Client: My target is a DUF1289 domain-containing protein: MSSQRIKTPCVGLCSTVYGDLVCRGCKRFHHEVVNWNLYDAEEKRAVWSRLEQLLAQVMAVKLEVFDAARLRLQLEQRQIRFVPEQSPYCWAYQLIARGSRLINQIEAYGVALLPEFRDWSLPDLRDAIDREFFLLSEAHYQRYIAPSFLQAIDR

My starting minibinder has 94 residues: GARAKRRLFQRYLRRLIAAYRAGDRAGFRRVLEEMVRRKDDLTERHMSVVNLLKQVPGFKAAALIAEDHLDYWETTYDEEELEELFGEDVRRRR

This is the structural model for those sequences.
Amino acid sequence: MSSQRIKTPCVGLCSTVYGDLVCRGCKRFHHEVVNWNLYDAEEKRAVWSRLEQLLAQVMAVKLEVFDAARLRLQLEQRQIRFVPEQSPYCWAYQLIARGSRLINQIEAYGVALLPEFRDWSLPDLRDAIDREFFLLSEAHYQRYIAPSFLQAIDR
Amino acid sequence: GARAKRRLFQRYLRRLIAAYRAGDRAGFRRVLEEMVRRKDDLTERHMSVVNLLKQVPGFKAAALIAEDHLDYWETTYDEEELEELFGEDVRRRR
């Protein structure tokens, strides 16, 4: 008997209900949001893997996690929810998403901004990461998902 | 305030889950309808979840999503609550 199920990526903003094809909160596609609980474990893991990979790409061009153990400890001490199995880049995203207005020096959390972003405010960095993650997810939808629907219709 | 809306939303999620465990499909829907009527006591983020739950096909599927949201909302603090958990950093700013 399984003691643990794969939780939804939802973060309390479900913009696909208002017509978006990509959720502005969790960045899942509309059909993935609606069908989540019909997916088996492999399908759910595939969704999580895509979200992790796309987010890590956005994070890796903006910052470095030089002490992942420290970052994890700091998240736990602040009771910030994160997925331990994900990349430390995704942990860093959770830190910035939740604490961007509260952090004095991000280096105390094991994170260093890359030189281009060294003087950015953390709220501005958070907004840029979120926007780029959304745009990357939209591009992924248009490249890999939308053609399948268009081909079916055009027949 | 924000805490009151969060606690109200959590209570509604618990009622949805209880209705499912009782097999009470009509009760589950009545709770969702009550949440719509009380939208001014909830946030827009709360209401986006309510609308998702209304769209999900299947009683069990909607209940599982409600459970995941209860877990999220019980373990995720808003910004005001986080200020208390970041207290040392906030004090150093001042």

Where do they meet?

Consultant: None of these binders has been made or assayed; structures and binding outcomes alike are computed. The binder's helix 3 lies against the target's loop around G12 and C14 and reaches V17 and Y18. Helix 4 meets target N37 and pairs acidic side chains with target R5, K7 and R81. Helix 5 sets binder F86 among target R78, I80, L102 and Y109.

Client: If the binder carries N to Y at position 51, does predicted binding get stronger?

Consultant: No, it stays about the same. Asparagine touches target V17 and hydrogen bonds to Y18, while tyrosine rests against both. Elsewhere, binder D68 loses its salt bridge to target R5. The start remains the current lead.

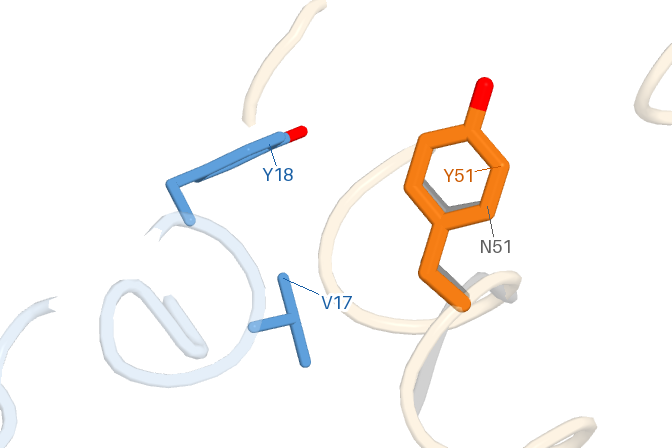
N to Y at position 51, with the old side chain gray, the new one orange, and target V17 and Y18 blue. Throughout, dashed lines are the polar contacts of just the one model drawn; only those that persist from model to model count as bonds in the text.

Client: Do E to F at position 83 and F to V at position 86 undermine the current lead?

Consultant: Yes, predicted binding weakens. Binder E83 originally touches target L102, alongside F86. The variant cannot be placed reliably, so its contacts are unknown. Valine may be too small to replace the ring, but neither change is isolated.

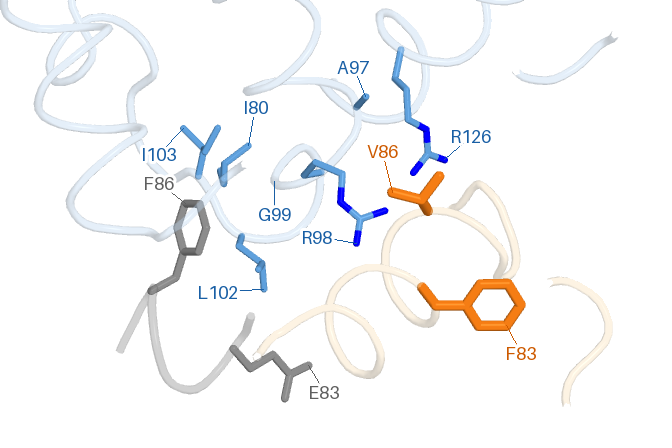
The changes at positions 83 and 86, overlaid on the earlier pose near target I80, R98 and L102.

Client: True or false: A to R at position 18 with R to D at position 45 costs some binding.

Consultant: False; predicted binding is retained. Position 18 has no lasting contact either way. Binder R45 hydrogen bonds to the backbone of target V11 and G12, but sits near the positive R98. Aspartate touches target L13 instead, perhaps trading those bonds for less repulsion. Neither change is kept.

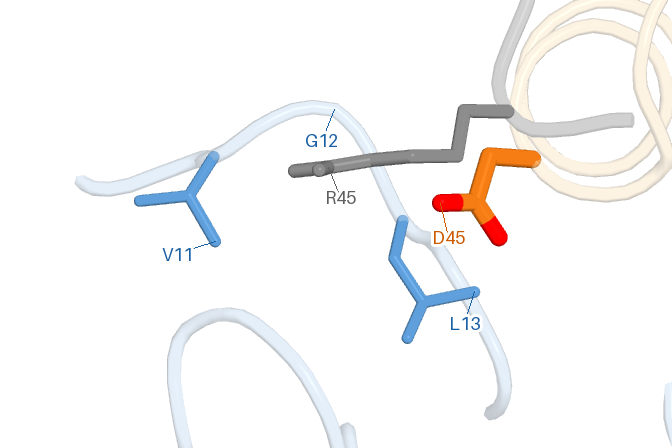
R to D at position 45 beside target V11, G12 and L13.

Client: With S to I at position 48 and R to Q at position 93, does binding get stronger?

Consultant: No, it is predicted to weaken instead. Binder S48 hydrogen bonds to target C14's backbone, and binder R93 touches target N104. Isoleucine lacks serine's hydroxyl, a plausible cause, though the variant has no trustworthy pose to confirm it.

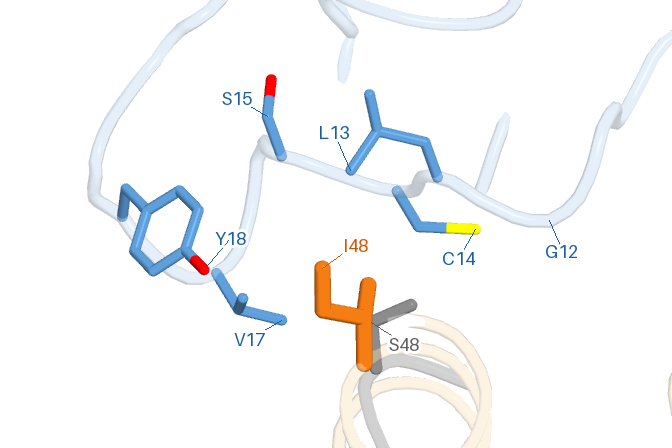
S to I at position 48 near target C14 and Y18.

Client: Do V to G at position 56 and I to T at position 65 undermine what already works?

Consultant: No, they build on it, with a large predicted gain. Isoleucine only grazes target N37, whereas threonine hydrogen bonds to it, as binder D68 now does too. Glycine gives up a faint touch on target V34. A polar partner probably suits N37, though the changes share the credit. This becomes the current lead.

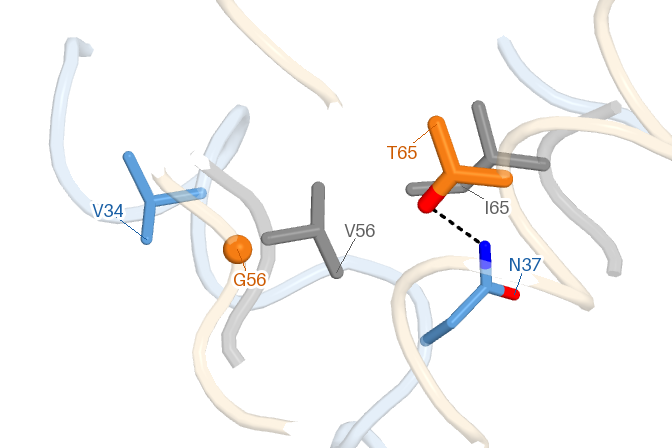
I to T at position 65 and V to G at position 56, with target V34 and N37.

Client: True or false: N to Y at position 51 with Y to P at position 77 costs binding.

Consultant: False; predicted binding improves, and both carry forward. Binder Y51 adds target Y18 to its V17 contact. Proline loses a hydrogen bond to target Q79 but still rests against it and keeps the backbone bond to target R98. It may steady the binder's loop.

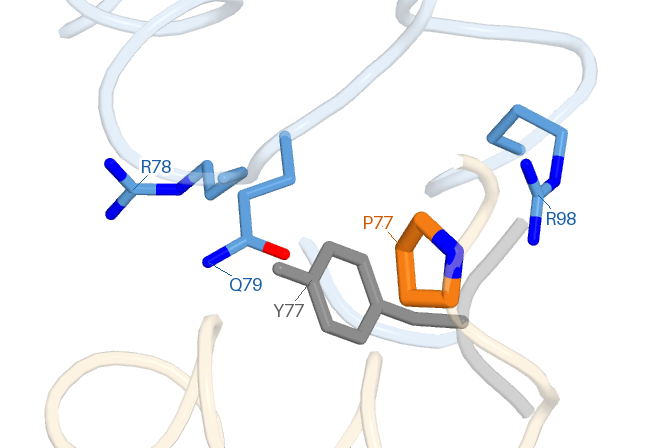
Y to P at position 77 near target Q79 and R98.

Client: Does binding strengthen with V to L at position 49, P to D at position 57 and F to N at position 86?

Consultant: No, it is predicted to weaken sharply. Leucine settles against target C14, but aspartate loses proline's contact with target L38. Asparagine bonds to target R78's backbone while abandoning I80, G99, I103 and Y109. Emptying that largely hydrophobic pocket is my main suspect among the three.

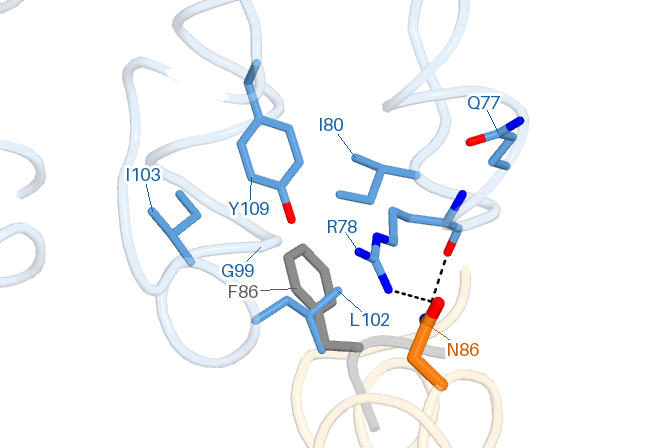
F to N at position 86 among target R78, I80, L102 and Y109.

Client: Do D to H at position 71 and P to W at position 77 undermine the current lead?

Consultant: Yes, severely, by prediction. Histidine forfeits aspartate's salt bridge with target K7. Tryptophan still engages target Q79 and R98, so the lost charge pair may matter more, although removing proline could also loosen the loop.

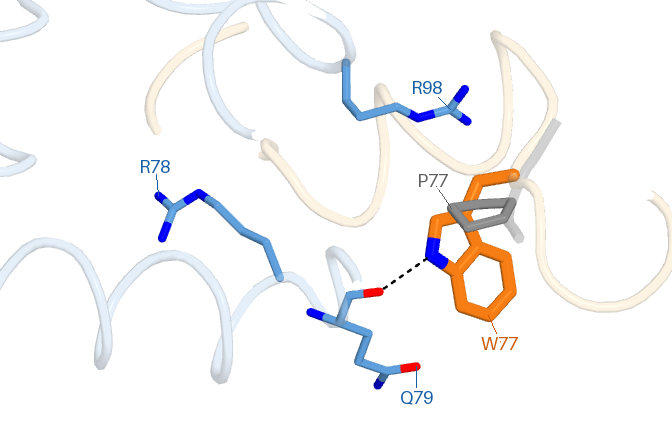
P to W at position 77 near target Q79 and R98.

Client: True or false: M to Y at position 47 with L to D at position 82 costs binding.

Consultant: True, some predicted binding is lost. Either residue at 47 merely brushes target Y18. Binder L82 lies against target R98 and L102; aspartate forms a salt bridge with R98 but leaves L102, and binder P77 loses its backbone bond. The new charge pair apparently fails to compensate.

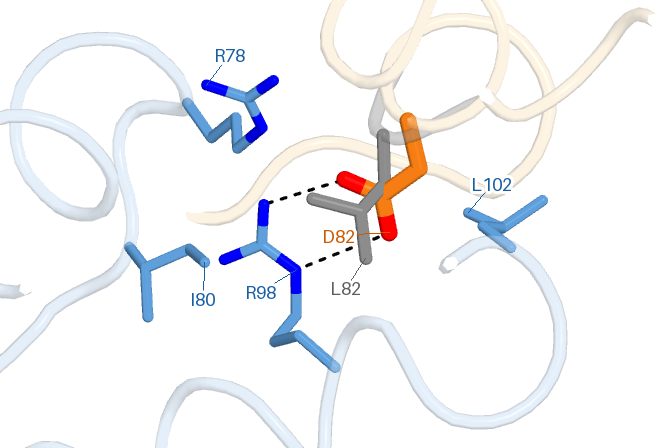
L to D at position 82 near target R98 and L102.

Client: If the binder carries D to M at position 89, does it bind more strongly?

Consultant: No, expected binding stays about the same. Aspartate's salt bridge to target R78 and hydrogen bond to Y109 give way to packing against target Q77 and R78, seemingly an even trade. The current lead stands.

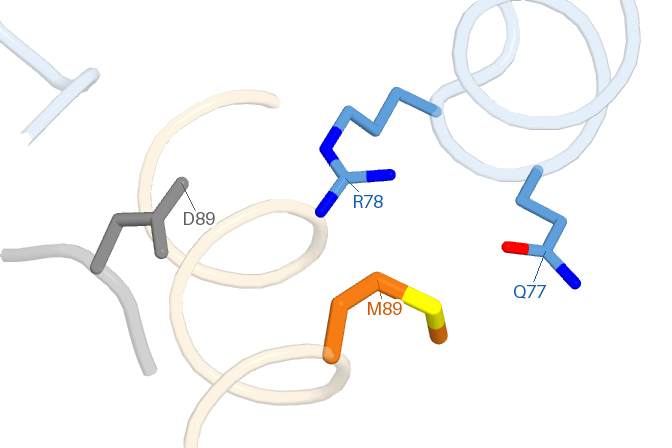
D to M at position 89 by target Q77 and R78, with the old binder overlaid on the new pose.

Client: Does V to Q at position 49 undermine the interface?

Consultant: No, it improves predicted binding and joins the current lead. Valine hardly reaches target G12 and C14, whereas glutamine fits against G12. Its extra length may help it meet a residue with no side chain, even as binder H69 loses target C10.

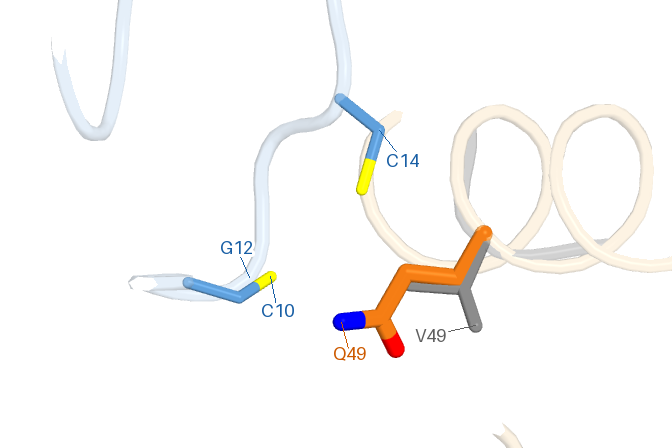
V to Q at position 49 near target C10, G12 and C14.

Client: True or false: S to W at position 48 costs binding.

Consultant: True, modelled binding drops. Tryptophan spreads over target L13, C14, S15 and Y18 but loses serine's bond to the C14 backbone, while binder Y72 and W73 leave target G12. As with isoleucine, bulk seems a poor substitute for a well-placed hydroxyl.

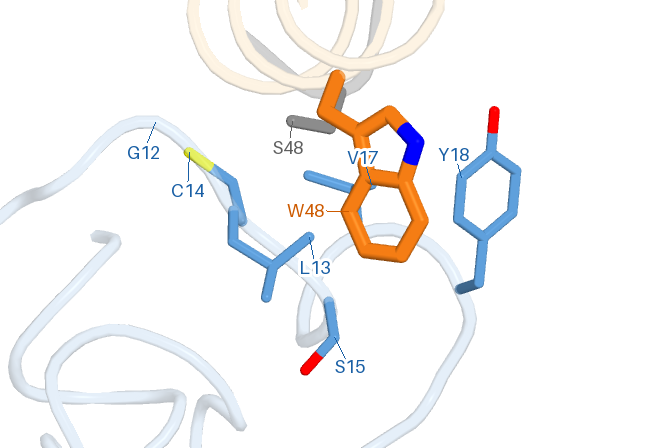
S to W at position 48 against target L13, C14, S15 and Y18.

Client: Does Q to A at position 55 make binding stronger?

Consultant: No, the prediction is about level, so glutamine stays. It only skims target V17, H30 and V34, and alanine skims V34, so there is probably little to lose.

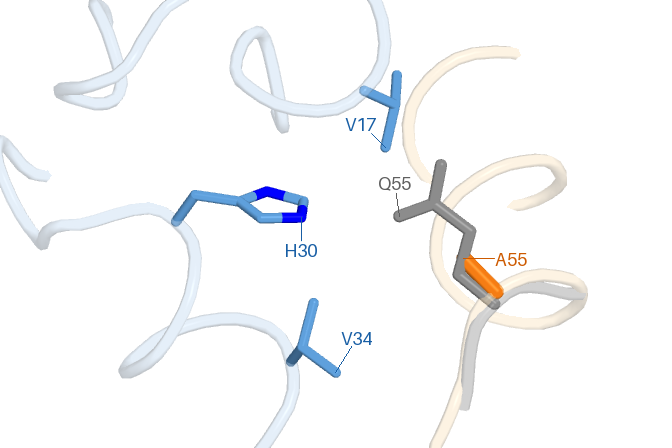
Q to A at position 55 near target V17, H30 and V34.

Client: Does D to G at position 89 undermine the current lead?

Consultant: No, it keeps pace in the predictions, without replacing it. Aspartate pairs with target R78, while glycine holds no stable contact. Together with the methionine variant, this suggests that salt bridge is dispensable.

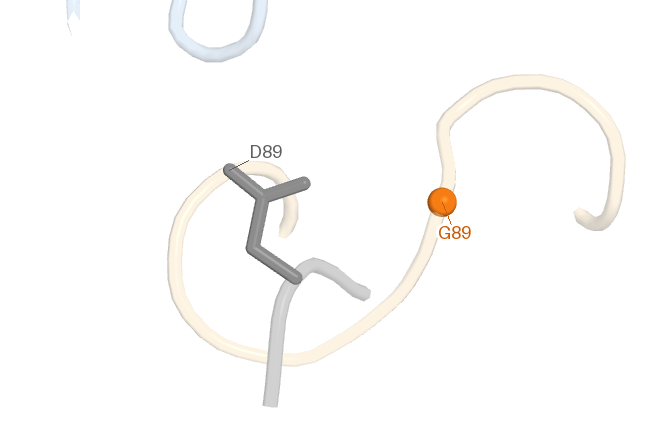
D to G at position 89, with the old binder overlaid on the new pose.

Client: True or false: R to E at position 45 with L to K at position 85 costs binding.

Consultant: False; computed binding is retained. Glutamate lies against target G12 and L13 without arginine's backbone bonds. Lysine gives up leucine's contact with target Q79 but adds hydrogen bonds to R78. These shifts may cancel, and neither change is kept.

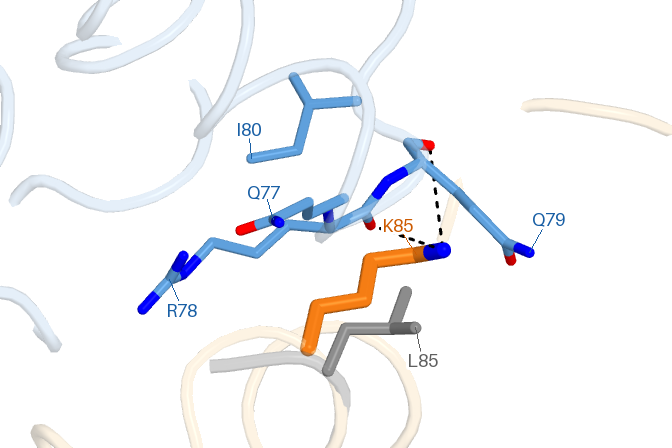
L to K at position 85 near target R78 and Q79.

Client: With Y to W at position 51 and R to N at position 94, does binding get stronger?

Consultant: No, it is predicted to stay much the same. Either ring covers target V17 and Y18, and neither residue at 94 settles on the target. The current lead is unchanged.

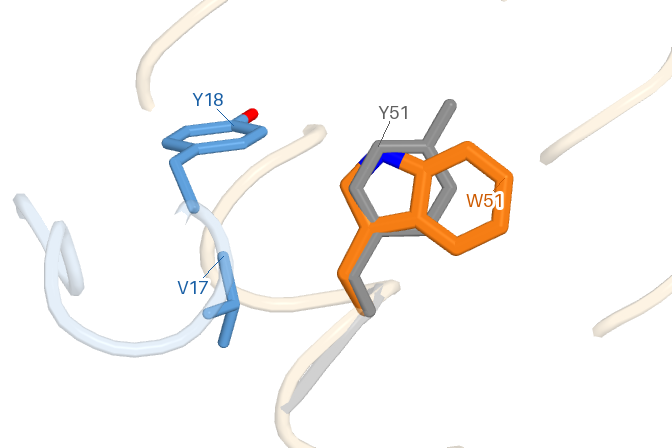
Y to W at position 51 beside target V17 and Y18.

Client: Do R to D at position 45, G to V at position 56 and D to L at position 78 undermine it?

Consultant: No, they build on its predicted binding, and all carry forward. Aspartate exchanges arginine's backbone bonds for contact with target L13, keeping G12. Valine and leucine lightly touch target V34 and R98 respectively, where their predecessors have no lasting contact. Binder Q55 also gains a hydrogen bond to target H30. These contacts don't reveal which change helps.

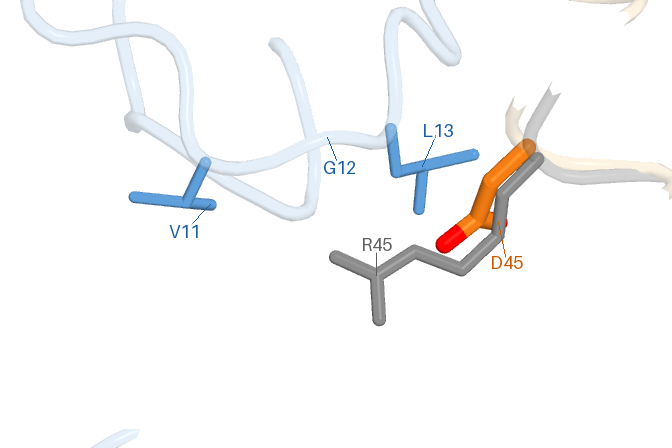
R to D at position 45 with target V11, G12 and L13.

Client: True or false: E to I at position 67, L to Q at position 82 and R to A at position 93 cost binding.

Consultant: False; predicted binding holds, though none is kept. Isoleucine drops a marginal contact with target R5, and alanine loses a bond to target R101's backbone. Glutamine replaces leucine's packing against target I80, R98 and L102 with hydrogen bonds to R98 and the R78 backbone, which may compensate.

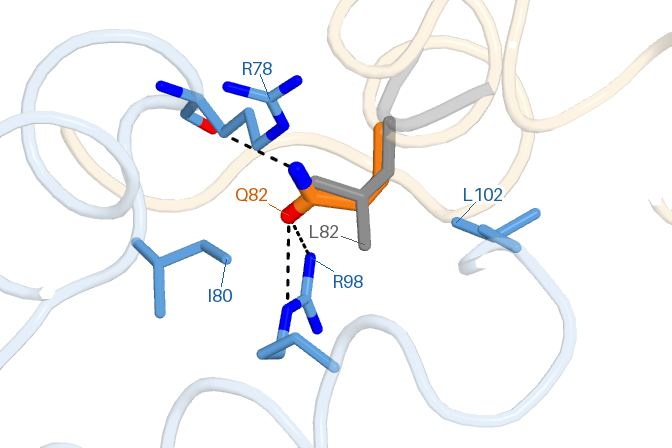
L to Q at position 82 among target R78, I80, R98 and L102.

Client: Which design ranks best overall?

Consultant: The one that differs from the start by D45, Q49, Y51, T65, P77 and L78. It has a confidently modelled interface and far better predicted binding: GARAKRRLFQRYLRRLIAAYRAGDRAGFRRVLEEMVRRKDDLTEDHMSQVYLLKQVPGFKAAALTAEDHLDYWETTPLEEELEELFGEDVRRRR

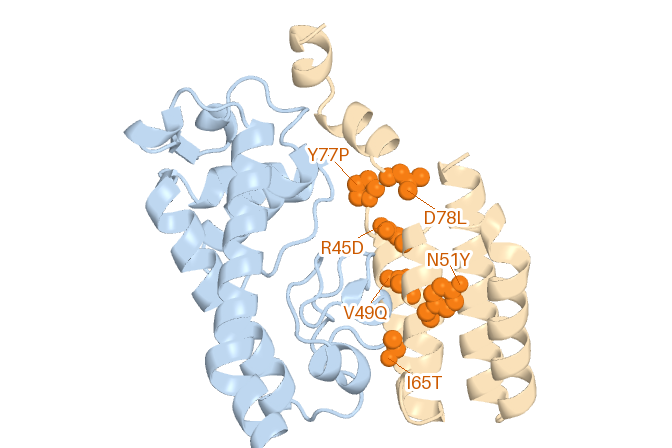
The final complex, with the target pale blue, the binder pale orange, and side chains that differ from the start as orange spheres.

Client: What does this target want from a binder?

Consultant: Along helix 3, the predictions favor a small hydrogen-bonding side chain at 48 for target C14's backbone, and glutamine at 49 to reach target G12. Tyrosine or tryptophan fits at 51, though tyrosine alone brings no clear gain.

On helix 4, they favor threonine at 65 facing target N37; its companion, glycine at 56, is absent from the best design. An acid at 71 appears to suit target K7. Further along, they favor proline at 77, phenylalanine at 86 in the pocket around target I80, L102 and Y109, and leucine or glutamine at 82. Most of these preferences are inferred from grouped changes.

Binder positions 45, 55 and 89 tolerate substitution. The variants predicted to bind less well carry bulk at 48, a smaller residue at 86, aspartate at 82, or histidine at 71 together with tryptophan at 77, so those are the choices to avoid.